The binder covered a largely helical surface on the Solanaceae pentatricopeptide repeat-containing protein At2g20710, mitochondrial-like, where nonpolar side chains and small serines lay among many lysines and arginines.

The target sequence, possibly one domain of the protein, was: MGKKNDVYRIWNKLKNRGKVNSSSYLSMICGLEKLDDIDGAEKIFAEWEVNHIYFDIRIPNLLIAIYCRKGDLEKAESIIKRLLESGKRPNFRTWDHLAVGYCSHDQMEKAVEALKKVILACEPRLKTHIYSLASCVDYLQSNGDAEREQEIKRLLASSQQSMKSLKTALEV

The starting minibinder, 64 residues long, was: ESLFEKLEKLAEKGEEFFDSDDFSDFDSEEGIQAFMGYLLYELFKEDGDEDDEEDIENFFDFIR

In silico complex, binder last:
């Protein structure tokens, strides 16, 4: 009990002294989630949405990851929708958090669609670990869906993804 | 080492956690320590006062 009150008191001191930055928001949101204060984390995120001078994709990504872990997938989707409507671009990690969330909660058709967006958002020539890839490929293989499996392989080749990532995902 | 140096090390671990953009690496206890350490480090650095020193002491007493 006192720990949460102390956290908010310290947060208010930071705000009053003008010391809040992206890492401060990340720290507060992460810490409040670990203290099981999701409502508090949501309020801190809303403060960031209104007050930030510089956009930082890590802030929405953190709350999306939290929602995905908890199974609140509609809330995760809503954040992404608001990003797109405001002209912001999700990165590959945004989509992979969502795809992993779908995988974890057995919404595999949505997971495969999100995986396509992960691959399309990846930068060429960068080694990128796509956490949702193995589960989605396993799903398509288990259903005998060679057409969509081959589509994923084509997207990976087209994006110049490392063959290591594809090889790791196809190992059973 | 001083309490502030301990805070600085915790804050560095917090920054590494956030830079990974993979928010699954910390367990609950390590996450709480890194998060609290970062906020206290930011609060105290440059212009900390006696009230801030008490918060740091209470934090380290708590995580003991």
């Amino acid at each position: 009990m006192g720990k949460k009150n102390d956290v908010y008191r310290i947060w208010n001191k930071l705000k009053n002294r003008g010391k809040v930055n992206s890492s401060s928001y990340l720290s507060m949101i992460c810490g409040l989630e670990k203290l099981d204060d999701i409502d508090g984390a949501e309020k801190i995120f809303a403060e960031w949405e209104v007050n930030h001078i510089y956009f930082d994709i890590r802030i929405p990504n953190l709350l999306i990851a939290i929602y995905c872990r908890k199974g609140d997938l509609e809330k995760a989707e809503s954040i992404i929708k608001r990003l797109l409507e405001s002209g912001k671009r999700p990165n590959f990690r945004t989509w992979d958090h969502l795809a992993v969330g779908y995988c974890s909660h057995d919404q595999m058709e949505k997971a495969v669609e999100a995986l396509k967006k992960v691959i399309l958002a990846c930068e060429p020539r960068l080694k990128t670990h796509i956490y949702s890839l193995a589960s989605c490929v396993d799903y398509l293989q288990s259903n005998g869906d060679a057409e969509r499996e081959q589509e994923i392989k084509r997207l990976l080749a087209s994006s110049q993804q490392s063959m290591k990532s594809l090889k790791t995902a196809l190992e059973v | 080492e001083s309490l502030f140096e301990k805070l600085e090390k915790l804050a560095e671990k917090g920054e590494e956690f956030f830079d990974s953009d993979d928010f699954s690496d910390f367990d609950s206890e390590e996450g709480i320590q890194a998060f609290m350490g970062y906020l206290l480090y930011e609060l105290f650095k440059e212009d900390g006062d006696e009230d801030d020193e008490e918060d740091i002491e209470n934090f380290f007493d708590f995580i003991r």

Every complex here was modeled, and every binding outcome was a prediction rather than a measurement. Each variant was made from the best design so far, its parent, and compared with it. Substitutions were always in the binder.

At the start, the binder's second helix laid F35, M36, L39, L40 and L43 against target residues including V7, I10, L14, S27 and M28. Its first helix and the following loop reached target S23, L26, R58 and H97, while its D47, D49, D52 and D55 paired with a basic patch formed by target R9, K13, R17 and K19.

Owing to F to Y at position 35, L to Y at position 39 and D to N at position 55, the modeled complex weakened greatly. In the parent, F35 rested on target S27, L39 sat among target L14, S24, S27 and M28, and D55 formed salt bridges with target R9 and K13. The variant had no reliable placement, so crowding, buried hydroxyls and lost charge all remained possible causes.

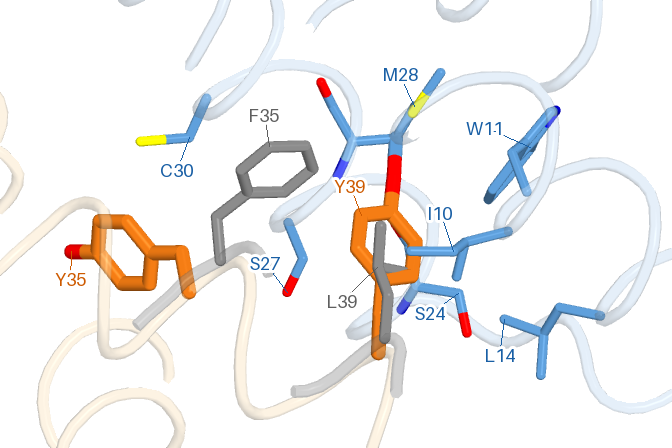
L to Y at position 39 and F to Y at position 35, with old side chains gray, new ones orange and target residues, including L14, S27 and M28, blue. Here and below, any dashes link polar atoms that lie close in one sampled model; only those that persist from model to model count as bonds in the text.

Under L to M at position 39 and L to F at position 43, predicted affinity fell sharply. Binder L43 had lain against target K13, L14 and R17, sharing L14 with binder L39. No dependable arrangement emerged for the variant. A rigid ring may have fitted poorly at position 43, but the two substitutions could not be separated.

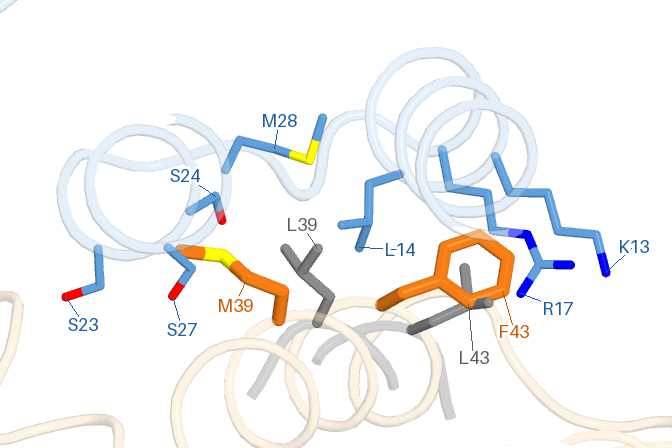
L to F at position 43 and L to M at position 39, superimposed on the parent's pose near target K13, L14, R17 and M28.

For E to K at position 42, the computed verdict was inconsequential. The lysine kept the backbone hydrogen bond to target K19 and added packing against target L14 and K19, with further contacts appearing elsewhere. A backbone bond needs no particular side chain, which probably explained why charge reversal was tolerated. The substitution was not kept.

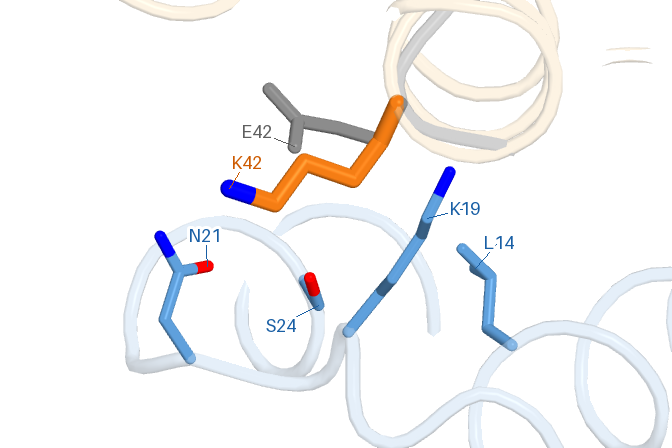
E to K at position 42, beside target L14, K19, N21 and S24.

The variant with L to Y at position 39 and K to Y at position 45 was predicted to be far less able to bind, and its position on the target was uncertain. Binder K45 had made no consistent contact, whereas L39 was closely surrounded. My suspicion therefore fell on the bulky, polar-tipped tyrosine at position 39, although it was never tried alone.

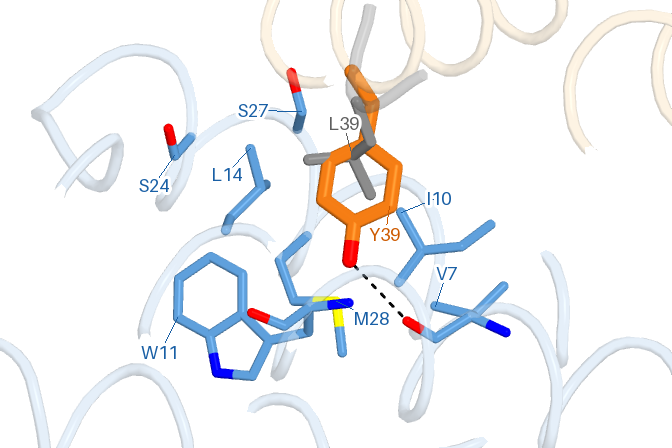
L to Y at position 39, among target I10, W11, L14, S27 and M28.

With D to Y at position 55 alone, the computed complex became much weaker. The aspartate, on the binder's third helix, had bridged target R9 and K13. The variant gave no trustworthy contacts to inspect, but a large neutral ring was plausibly a poor replacement for a carboxylate between two positive charges.

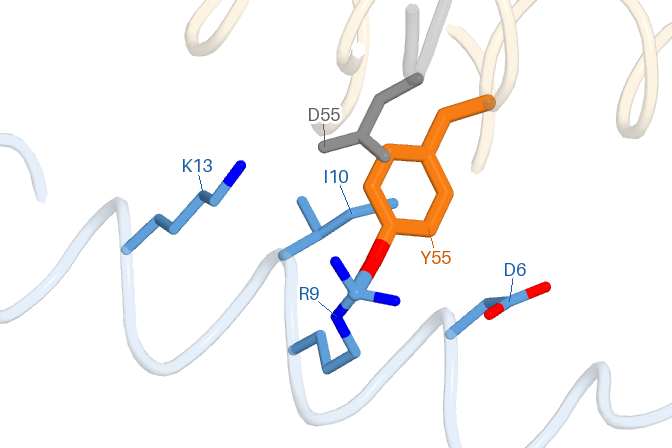
D to Y at position 55, facing target D6, R9, I10 and K13.

Under F to T at position 23, L to M at position 40 and L to D at position 43, expected affinity dropped steeply. Binder F23 had reached from its loop to target N61, L62 and H97, and binder L40 had touched target I10. The variant found no convincing fit. Losing the ring and putting charge beside target L14 could each have cost nonpolar packing.

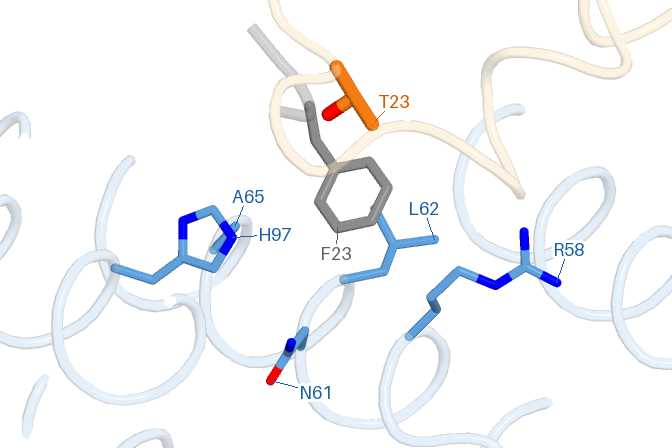
F to T at position 23, overlaid on the parent's pose with target R58, N61, L62, A65 and H97.

D to S at position 27 with D to N at position 55 was predicted to be detrimental. Position 27 only grazed target K34 before and after. Binder N55, however, lost the salt bridges to target R9 and K13 and scarcely reached K13, while binder L39 lost contact with target M28. Since asparagine is about the size of aspartate, this suggested that the charge at position 55 mattered.

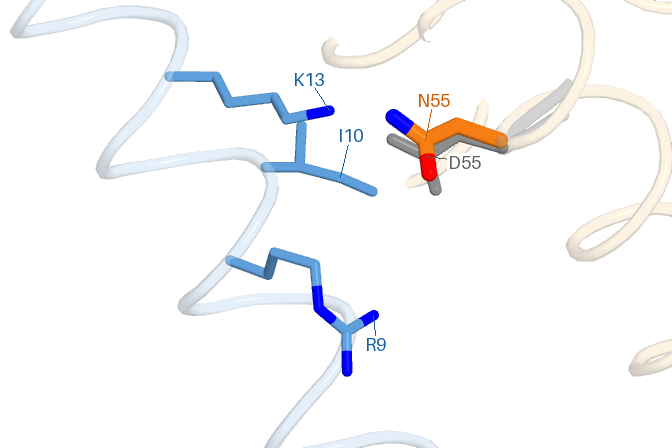
D to N at position 55, near target R9, I10 and K13.

F to W at position 18 and D to F at position 52 were expected to leave the binder much less able to bind. In the parent, F18 covered target L26 and S27, and D52 paired with target K13 and R17. The variant could not be placed with confidence. Removing another acid from opposite the basic patch was a plausible cause, as was the larger ring at position 18.

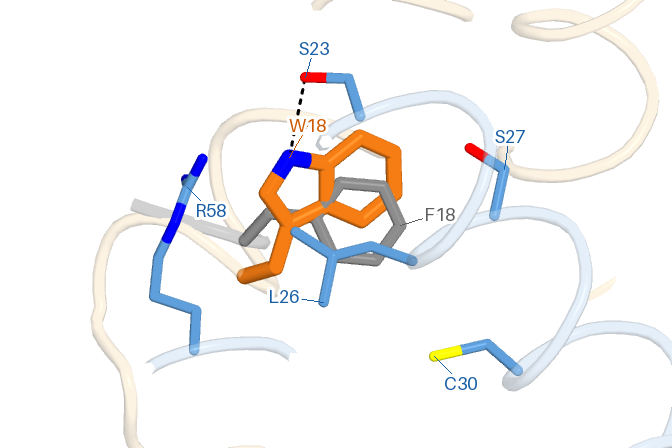
F to W at position 18, beside target S23, L26, S27, C30 and R58.

After F to L at position 18, F to L at position 26 and F to H at position 35, the modeled complex stayed about as strong as before. Binder L18 kept target L26 and exchanged S27 for S23. Position 26, formerly just brushing target K34, now packed against target C30, L62 and R69, and binder H35 met target C30 as well as S27. Gains may have offset losses, and the parent was retained.

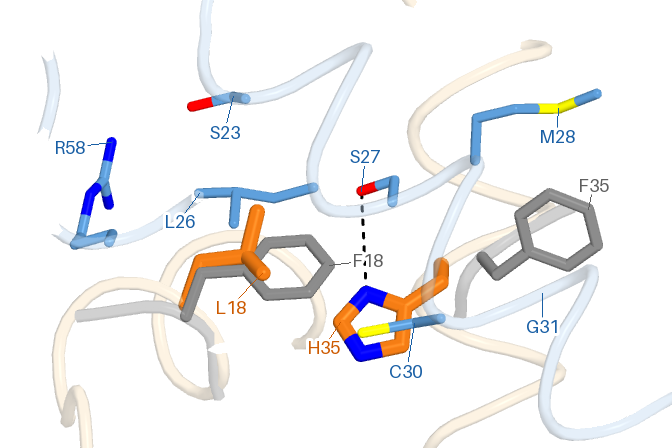
F to L at position 18 and F to H at position 35, with target S23, L26, S27 and C30.

Under Y to W at position 38, predicted affinity went down. The tyrosine had rested on target S23, and the tryptophan touched both S23 and S24, so the contacts did not explain the loss. Perhaps these small polar residues offered little to a larger, more hydrophobic ring.

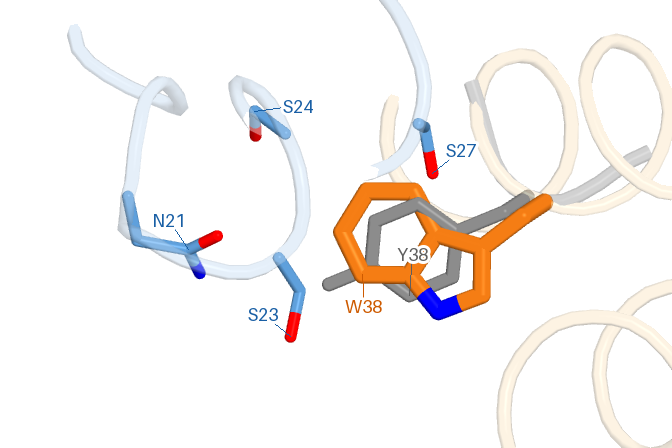
Y to W at position 38, over target N21, S23, S24 and S27.

For M to L at position 36 with D to Y at position 55, the computed verdict was strongly detrimental. Binder M36 had packed against target V7, but the variant's placement was too uncertain to show what leucine did there. Tyrosine at position 55 had already been very damaging alone and could have accounted for the result.

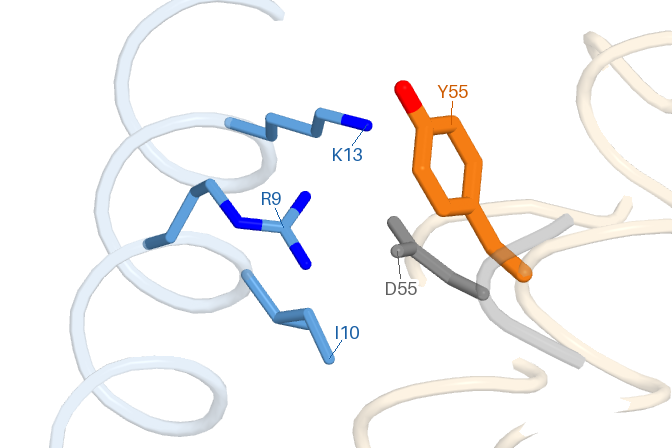
D to Y at position 55, laid onto the parent's pose beside target R9, I10 and K13.

The variant with E to Q at position 15 and F to W at position 62 was predicted to bind better, and it became the parent. Binder Q15 preserved the hydrogen bond to target S23, and W62 still lay against target K3, where a broader ring may have covered more of the lysine. Elsewhere, binder F23 and F26 gained backbone hydrogen bonds to target R69 and K34, respectively, and binder I32 reached target L35. Neither substitution could be credited alone.

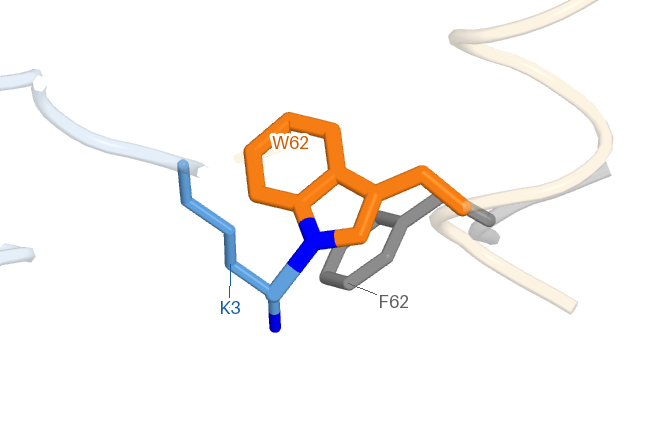
F to W at position 62, next to target K3.

Owing to D to H at position 22 and F to W at position 26, the modeled complex weakened. Histidine kept the aspartate's hydrogen bond and packing with target Y131. Binder W26, though, lost the backbone bond to target K34, and binder F35 lost its packing on target G31 and K34. The bulkier loop residue may have disturbed its surroundings.

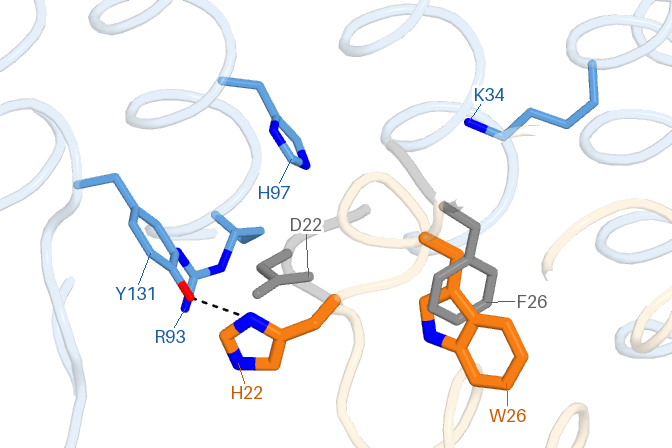
D to H at position 22 and F to W at position 26, with target K34, R93, H97 and Y131.

Under S to K at position 28, computed affinity went up. The serine, early in the binder's second helix, had no regular partner, whereas the lysine formed a salt bridge with target D36. A long, positive side chain apparently exploited an acidic spot on this mostly basic surface, and it was carried forward.

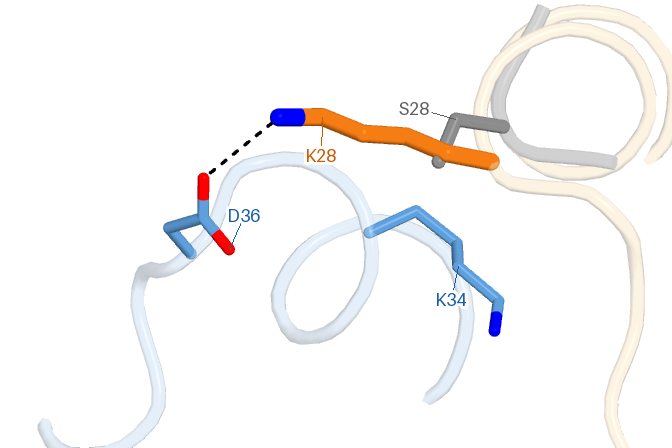
S to K at position 28, near target K34 and D36.

F to T at position 35, L to M at position 39 and D to S at position 51 were together predicted to be beneficial, and all were kept. Binder F35 had by now spread over target S27, C30, G31 and K34. The smaller threonine packed on S27 and G31 and hydrogen-bonded to their backbone, which glycine leaves especially accessible. At position 39, methionine retained target W11, L14 and M28 but traded S24 and S27 for the nonpolar V7 and I10. Binder S51 hydrogen-bonded to target K13, which the aspartate had hardly reached, and binder E29 gained a salt bridge to target K3.

The credit could not be divided. Still, methionine was acceptable at position 39 in this setting, hinting that its earlier failure came from phenylalanine at position 43 or from its different neighbors.

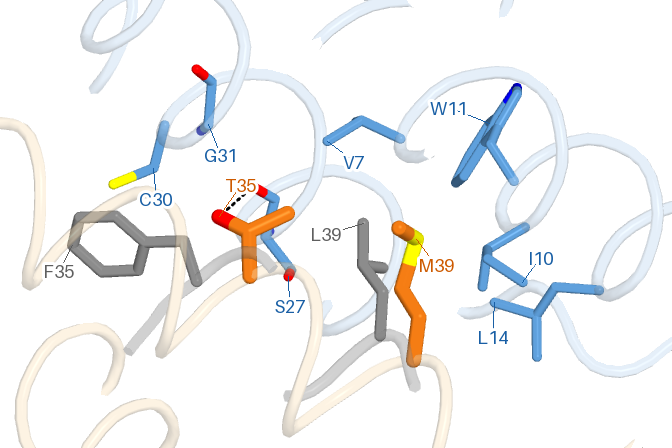
L to M at position 39 and F to T at position 35, with target V7, I10, W11, L14, S27 and G31.

F to L at position 18 and M to L at position 36 were expected to leave the binder far less able to bind. Position 18 lost target C30, and position 36 lost target D6 while keeping V7 and I10. Binder T35 also lost its hydrogen bonds to target S27 and G31, although binder D21 gained contacts with target R58 and N61. Leucine at position 18 had been tolerated in another combination, so the cause may have been position 36 or a joint disturbance around T35.

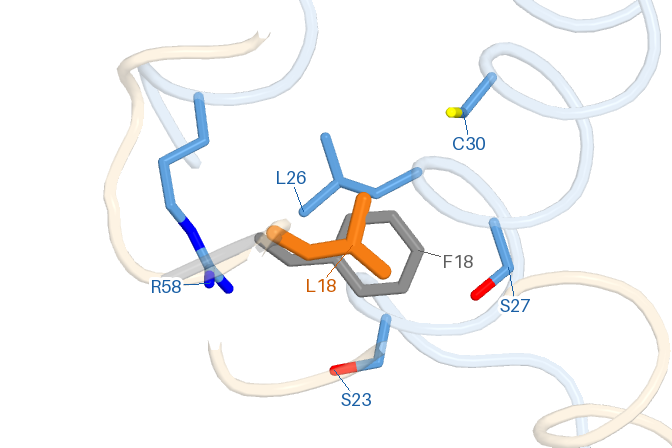
F to L at position 18, near target S23, L26, S27, C30 and R58.

Owing to F to I at position 26 and A to F at position 34, the modeled complex strengthened, and both were kept. Local contacts did not explain it: position 26 retained its backbone bond to target K34, and position 34 still only skimmed target S27. Binder D21 gained packing on target R58 and a hydrogen bond to N61, while binder F17, I32 and T35 lost some contact, suggesting a subtle reseating.

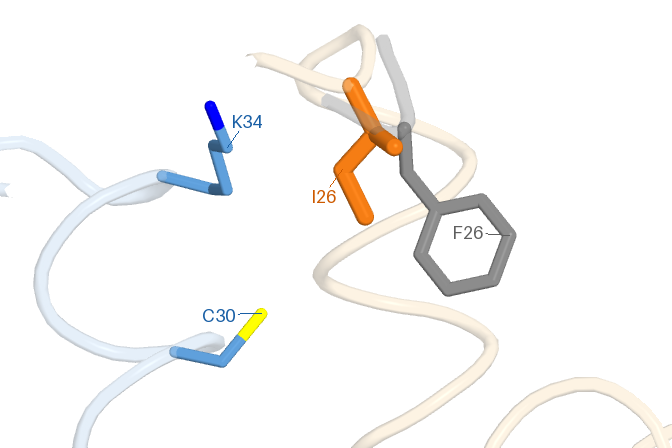
F to I at position 26, beside target C30 and K34.

That variant was the best overall and was predicted to bind far better than the starting design. Its new residues were Q15, I26, K28, F34, T35, M39, S51 and W62.

Its sequence was: ESLFEKLEKLAEKGQEFFDSDDFSDIDKEEGIQFTMGYMLYELFKEDGDESDEEDIENFFDWIR

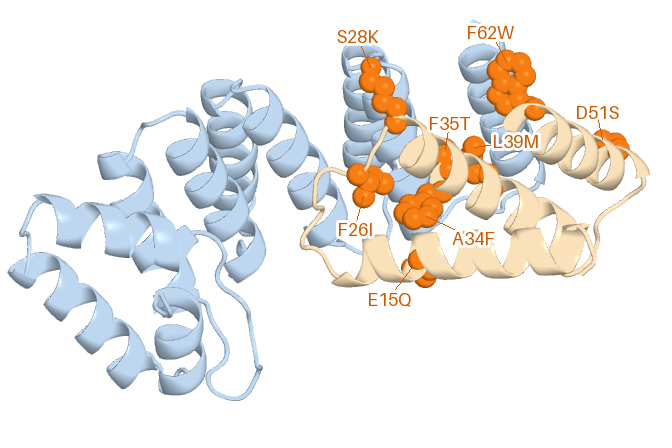
The whole final complex, with the target pale blue, the binder pale orange and the side chains that differ from the start as orange spheres.

The predictions favored a nonpolar face on the binder's second helix, with M36, M39, L40 and L43 covering target V7, I10, W11, L14 and M28, next to a small hydrogen-bonding threonine at position 35. The best design also kept phenylalanines at position 18, over target L26, S27 and C30, and at position 23, against target L62 and H97. Around this core, the predictions favored matched charges: aspartates at positions 52 and 55 for target R9, K13 and R17, and lysine at position 28 for target D36. Single substitutions supported the choices at positions 55 and 28, whereas binder Q15, I26, F34, T35, M39, S51 and W62 were favored only in combinations.

The clearest things to avoid were removing the charge at position 55 and replacing tyrosine with tryptophan at position 38. With less certainty, because they came alongside other changes, the predictions also disfavored tyrosine at position 39, phenylalanine or aspartate at 43, phenylalanine at 52, leucine at 36, threonine at 23 and tryptophan at 18 or 26.